Client: An exposed methionine on a target helix sits among several binder side chains. The target is a CHCH domain-containing protein from green plants: MAEGQAPPPTSAVLMSLSKHIAVRCAKVSRVYMACKDKDANPQTCLEQGDAVTSCVIDLLKEVNAKCPEQLKAYYECMDYYSNRFTKCRKEQTDFEESCPVS

The starting minibinder is: NNDFFDGGFIFSDLGRIVLIFVSSLDSPEFKTKKAFKKALKYFKKQIRETNKNYKDKKQKLSEKELKKLEKQLEDIIDDHFKDKDD

Backbone model:
Amino acid sequence: MAEGQAPPPTSAVLMSLSKHIAVRCAKVSRVYMACKDKDANPQTCLEQGDAVTSCVIDLLKEVNAKCPEQLKAYYECMDYYSNRFTKCRKEQTDFEESCPVS
Amino acid sequence: NNDFFDGGFIFSDLGRIVLIFVSSLDSPEFKTKKAFKKALKYFKKQIRETNKNYKDKKQKLSEKELKKLEKQLEDIIDDHFKDKDD
Repeated sequence: MAEGQAPPPTSAVLMSLSKHIAVRCAKVSRVYMACKDKDANPQTCLEQGDAVTSCVIDLLKEVNAKCPEQLKAYYECMDYYSNRFTKCRKEQTDFEESCPVS
Repeated sequence: NNDFFDGGFIFSDLGRIVLIFVSSLDSPEFKTKKAFKKALKYFKKQIRETNKNYKDKKQKLSEKELKKLEKQLEDIIDDHFKDKDD
């Protein structure tokens, strides 16, 4: 098992980070969606899209380095319960105490 | 069932749109279920317009796949608001 390597960005992993993404990546997300409002063509907003993806991946790496076990417990719970936040509130609380939203 | 971010989905426009919607669930701008249902209408439009504009047919979602994705997003909203009163 590769210690320190971030998990792949599956739906459960990304859903577990939703609060952190909302805070850390708010600006790049708004810039991207403003671009999409002007032109739905996927090729038009490549730079803005890359910024969103980079922000999320960098955040995932940071969180995994800081609180790997709490993140893993949370996304495993989310995966088991099909991304139902209400089923994983204990794991969510433990994770957010170890890696506060910022 | 829980696979709408399957693999490299975050590297696609559809994946980014979906992720931004899901991340907005904890935004103070969207505090009611009605507000989120209205926001979902906007994101559904963006999903479908982006899907329509993919030139590589392997990247396009079918109507069945689009309806499944949209249903999953509605379920996330419904689940999110089940315990908002605690």

Consultant: That is target M33, next to Y32. The structures and every shift in binding come from computation, with no measurement to confirm them. Each trial alters the working design, the best binder so far. Substituted residues are always the binder's, and the partners they touch are the target's.

Client: The first trial is R16->K. This helix 1 arginine lies against Y32, hydrogen-bonds to G49 and T53, and pairs with D50.

Consultant: Predicted binding is essentially unchanged, so arginine stays. Lysine still reaches Y32, G49 and T53 but loses the D50 salt bridge, which therefore seems dispensable.

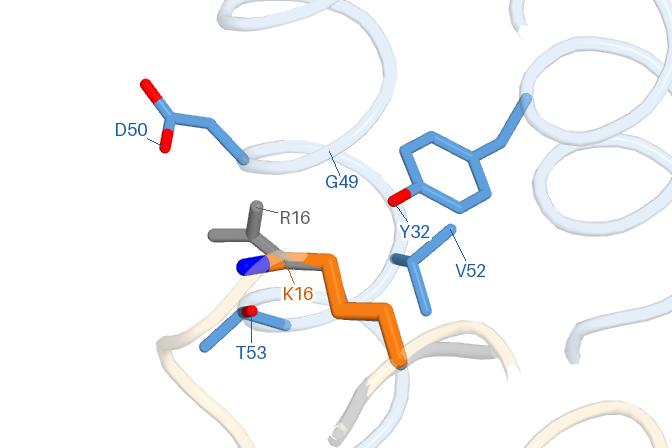
R16->K beside target Y32, G49, D50 and T53, with the old side chain gray, the new orange and target residues blue. These views use one predicted model apiece and draw its polar contacts as dashes; the text follows the consensus of the predictions, so the two can differ.

Client: What about D83->H, in the tail, where aspartate touches T86 and pairs with R89?

Consultant: The predicted effect is neutral, and it is not adopted. Histidine keeps the T86 contact, and the lost salt bridge apparently matters little.

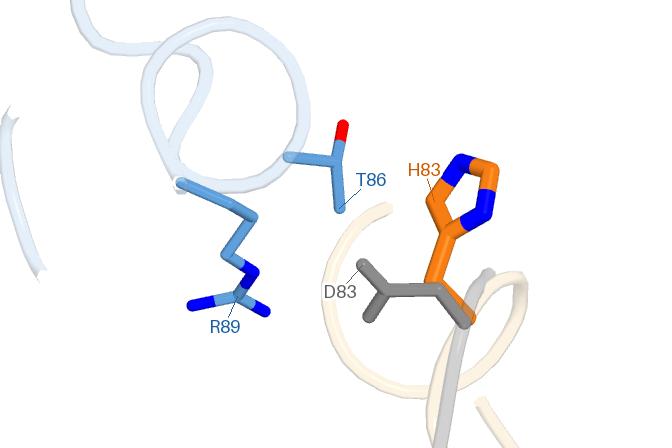
D83->H with target T86 and R89.

Client: And F5->V with N53->Q? The loop phenylalanine rests on S11 and L14, the helix 2 asparagine on N41.

Consultant: Predicted affinity holds level, and neither is kept. Valine has no lasting contact, while glutamine spans A40, N41 and P42. The changes may cancel, or both may be minor.

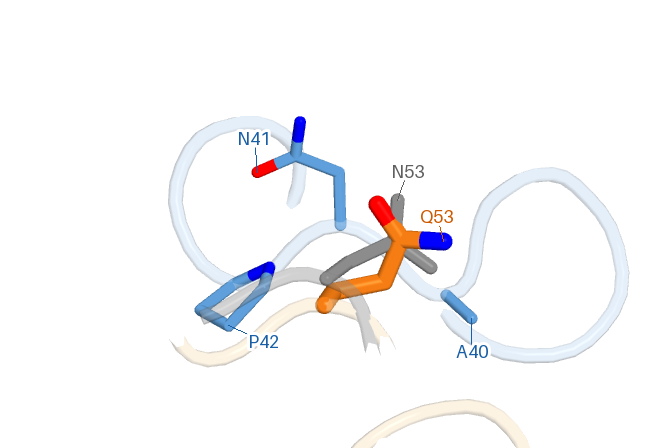
N53->Q with target A40, N41 and P42.

Client: Next come D13->S, R16->K, D26->Y and N53->L together. In helix 1, binder D13 engages Y32, K36 and P42, and D26 touches K19. The other two have their original contacts.

Consultant: This is predicted to bind more tightly and becomes the working design. Serine hydrogen-bonds to Y32 and K36, lysine lies along Y32 and G49, and leucine meets A40 and N41. Tyrosine reaches S18, K19 and F85 and hydrogen-bonds to R89 and Q92. That broad reach is a plausible cause, but it is not isolated.

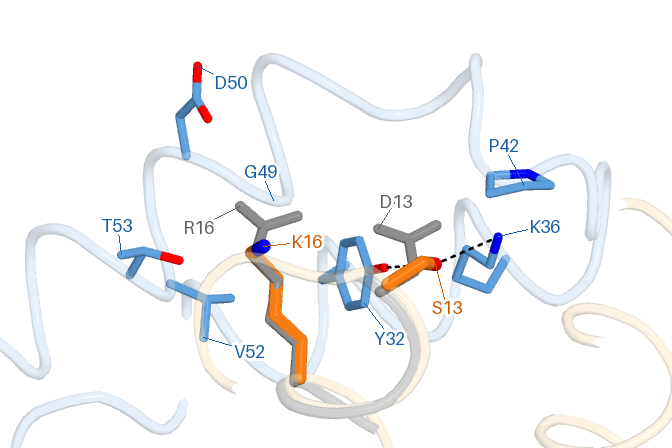
R16->K and D13->S among target Y32, K36, P42, G49 and D50.

Client: How about Y42->E with D79->E? The helix 2 tyrosine covers M33 and hydrogen-bonds to D37. The helix 3 aspartate pairs with R84 and hydrogen-bonds to F85 and T86.

Consultant: Predicted affinity decreases, so both are dropped. Binder E42 has no steady partner, and E79 stays against target residues 84 to 86 without the salt bridge. Glutamate may be too long there, though this trial cannot separate the substitutions.

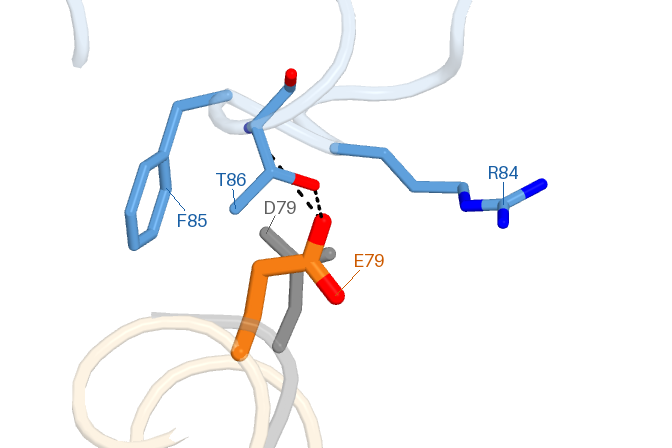
D79->E with target R84, F85 and T86.

Client: Then I20->L and K82->L? The helix 1 isoleucine sits against S29, Y32 and M33, and the helix 3 lysine is near the similarly charged R84.

Consultant: This is a poorer predicted binder and is set aside. Binder L20 keeps the same partners, and L82 only grazes R84 and T86. The contacts don't explain the loss, though isoleucine's branching may fit better.

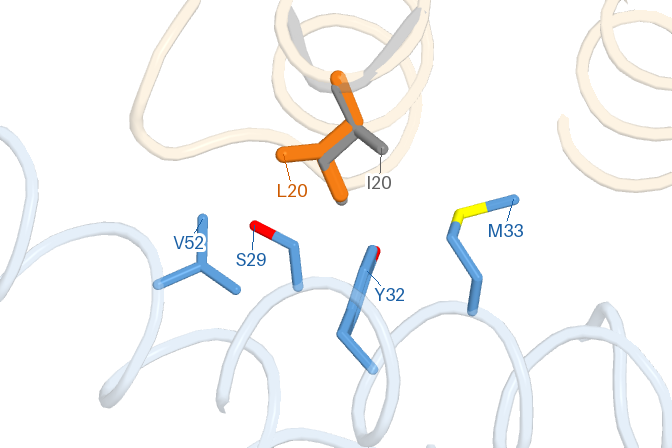
I20->L against target S29, Y32, M33 and V52.

Client: What of H80->F with K82->A? The helix 3 histidine hydrogen-bonds to R89 through its backbone, and the lysine still neighbors R84.

Consultant: Predicted binding is improved, and both carry forward. Phenylalanine keeps the backbone bond and adds contact with F85, while binder Y26 loses F85 and R89. Alanine removes a positive charge beside R84. Aromatic packing, reduced repulsion or both could be responsible.

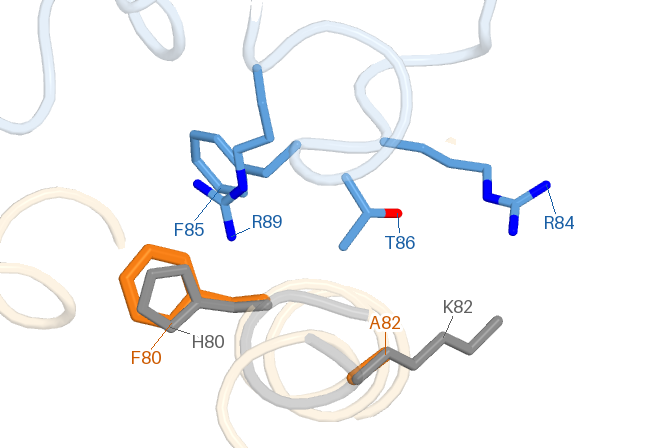
H80->F and K82->A with target R84, F85, T86 and R89.

Client: And L53->F, where leucine touches A40 and N41?

Consultant: There is no clear change in predicted binding, so leucine remains. The ring also reaches P42, but extra bulk seems to earn little on this target loop.

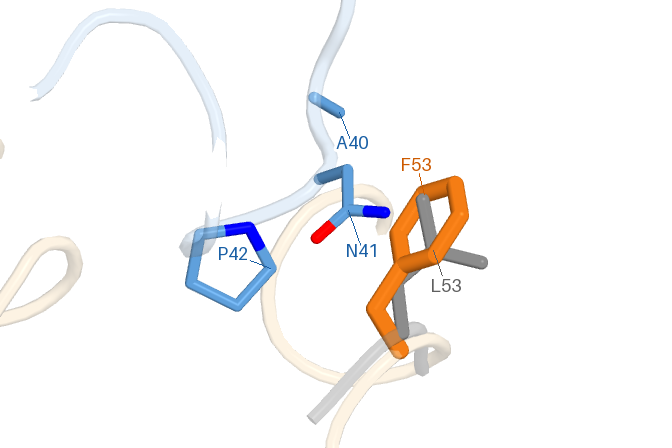
L53->F with target A40, N41 and P42.

Client: E49->K reverses a charge in helix 2, where glutamate just brushes A40. What happens?

Consultant: The predicted effect is negligible, and glutamate stays. Lysine settles against A40, while binder T50 loses its hydrogen bond to K36. Neither charge finds a salt bridge, which may explain the indifference.

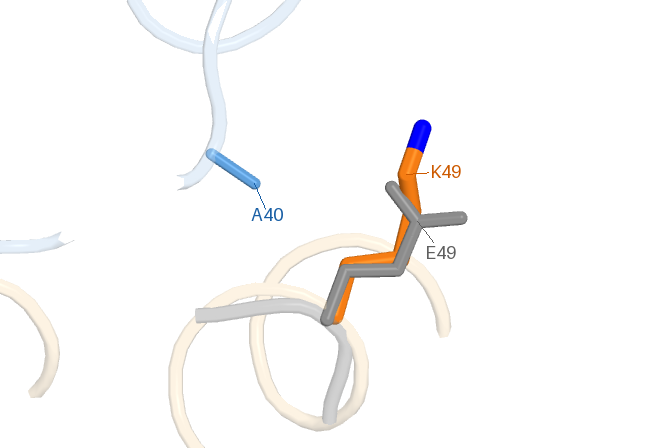
E49->K beside target A40.

Client: Next are Q46->T and D79->V. The helix 2 glutamine touches M33 and hydrogen-bonds to D37, and the aspartate holds R84, F85 and T86.

Consultant: This design is predicted to bind far more weakly and is discarded. Threonine hardly reaches M33 or K36, and valine merely leans on F85. Losing polar bonds at both sites is the likely cost, in unknown shares.

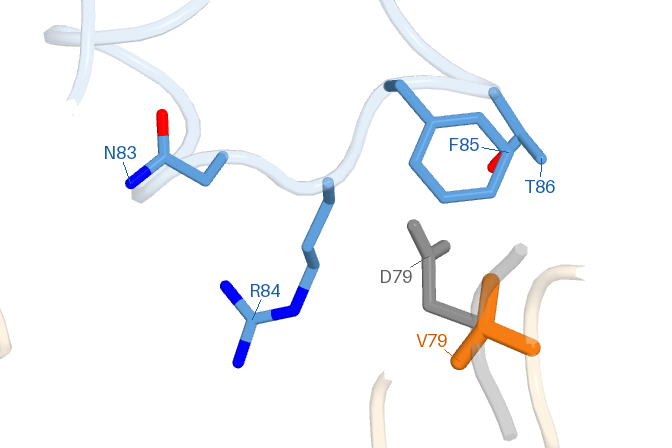
D79->V with target N83, R84, F85 and T86.

Client: What about I10->L with E49->K? The loop isoleucine contacts L14, and the glutamate skims A40.

Consultant: Predicted binding is about the same, so neither is retained. Leucine spreads over P9, L14, T53, V56 and I57, while lysine scarcely meets A40. Additional contacts from a possibly flexible loop need not add stability.

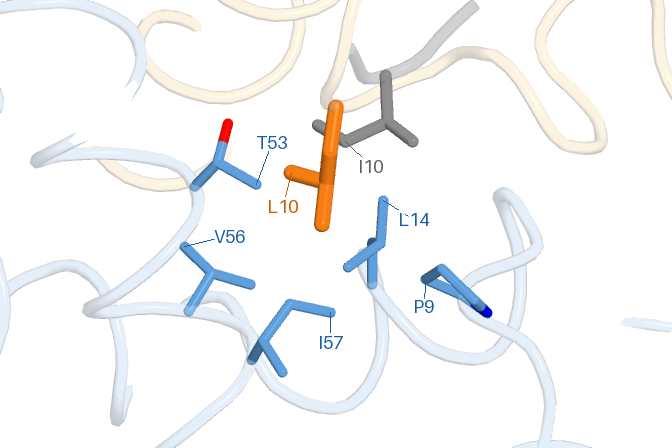
I10->L among target P9, L14, T53, V56 and I57.

Client: And L25->K with E29->D? The helix 1 leucine lightly touches F85, and the loop glutamate currently has no stable partner.

Consultant: The predicted effect is strongly negative, and the working design stands. Aspartate pairs with R30, lysine finds no lasting partner, and binder F5 and I10 lose contacts with S11 and L14. The local contacts don't account for so large a drop. Perhaps a charge at position 25 disturbs the binder's own packing.

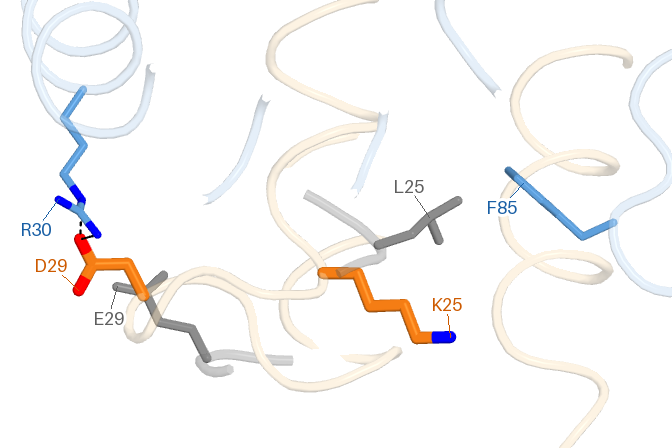
E29->D and L25->K with target R30 and F85.

Client: How do I17->V and L19->V fare? In helix 1, the isoleucine meets M33, and the leucine meets L14 and V56.

Consultant: They leave predicted affinity much as it is and are not kept. Binder V17 still reaches M33, while V19 only brushes L14 and I21. Smaller hydrophobic residues seem tolerated here.

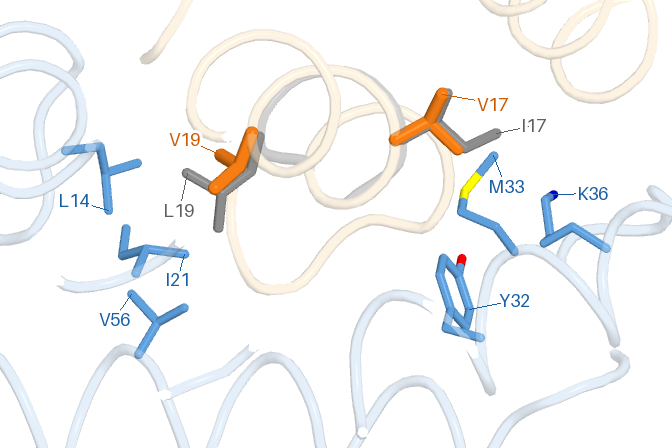
I17->V and L19->V with target L14, I21, M33 and V56.

Client: What about F36->M, in helix 2, where phenylalanine makes no consistent target contact?

Consultant: Predicted affinity increases, and methionine joins the working design. It has no steady target partner either, so the contacts offer no explanation. An effect on the binder's internal packing is possible.

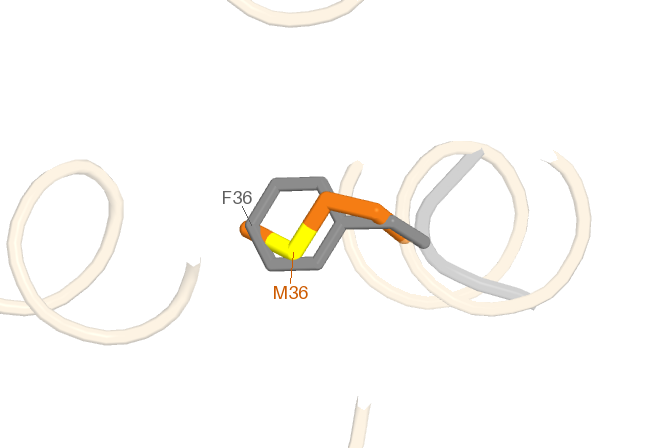
F36->M, with no target residue near enough to be drawn.

Client: And Y42->E alone, replacing the tyrosine on M33 and D37?

Consultant: Predicted binding is effectively unchanged, and tyrosine stays. Glutamate gives up both contacts, and binder Q46 shifts to target K36. This points toward D79->E as the trouble in the earlier pair, although the surrounding design now differs.

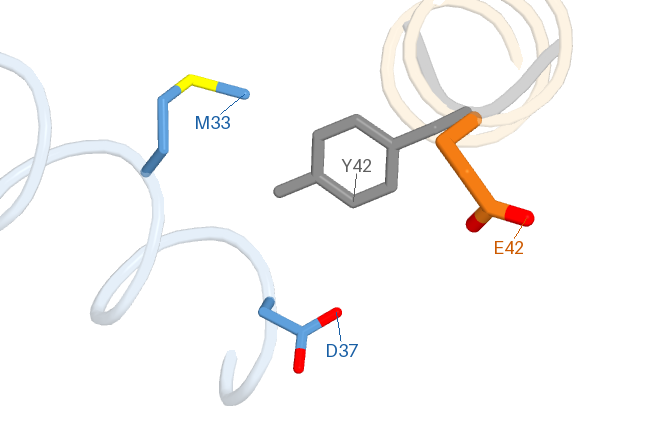
Y42->E with target M33 and D37.

Client: What of T50->L with L53->M? The helix 2 threonine hydrogen-bonds to K36 and A40 and touches P42. The leucine rests on A40 and N41.

Consultant: It is neither a better nor a poorer predicted binder, so neither is adopted. Binder L50 keeps only P42, and M53 keeps A40 and N41. The threonine's hydrogen bonds appear optional, or contacts gained by binder F9 and I10 compensate.

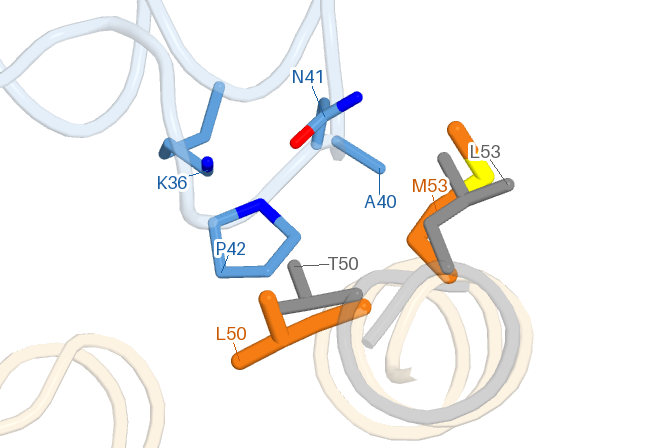
T50->L and L53->M with target K36, A40, N41 and P42.

Client: Which design comes out best overall?

Consultant: The one carrying D13->S, R16->K, D26->Y, F36->M, N53->L, H80->F and K82->A. It has a confidently modelled interface and is predicted to bind far more tightly than the start: NNDFFDGGFIFSSLGKIVLIFVSSLYSPEFKTKKAMKKALKYFKKQIRETNKLYKDKKQKLSEKELKKLEKQLEDIIDDFFADKDD

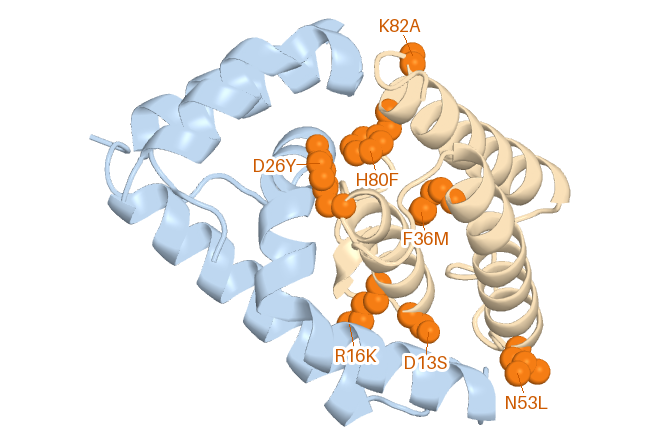
The final complex, with the target pale blue, the binder pale orange and side chains that differ from the start as orange spheres.

Client: So what does this target want from a binder?

Consultant: The predictions favor a hydrophobic face on helix 1, with binder I20 against target Y32 and M33, flanked by a small hydrogen-bonding residue at 13 and tyrosine at 26. Facing target R84, F85 and T86, they favor aspartate at binder position 79, an aromatic ring at 80 and a small neutral residue at 82. These preferences come from combined substitutions, and only methionine at binder position 36 shows a predicted gain alone.

They argue against lengthening binder D79 or making it hydrophobic, shortening Q46, swapping I20 for leucine and charging L25, again on the evidence of pairs. Binder positions 42, 49 and 83 look tolerant, and extra contacts at 10 or 53 do not reliably improve predicted binding.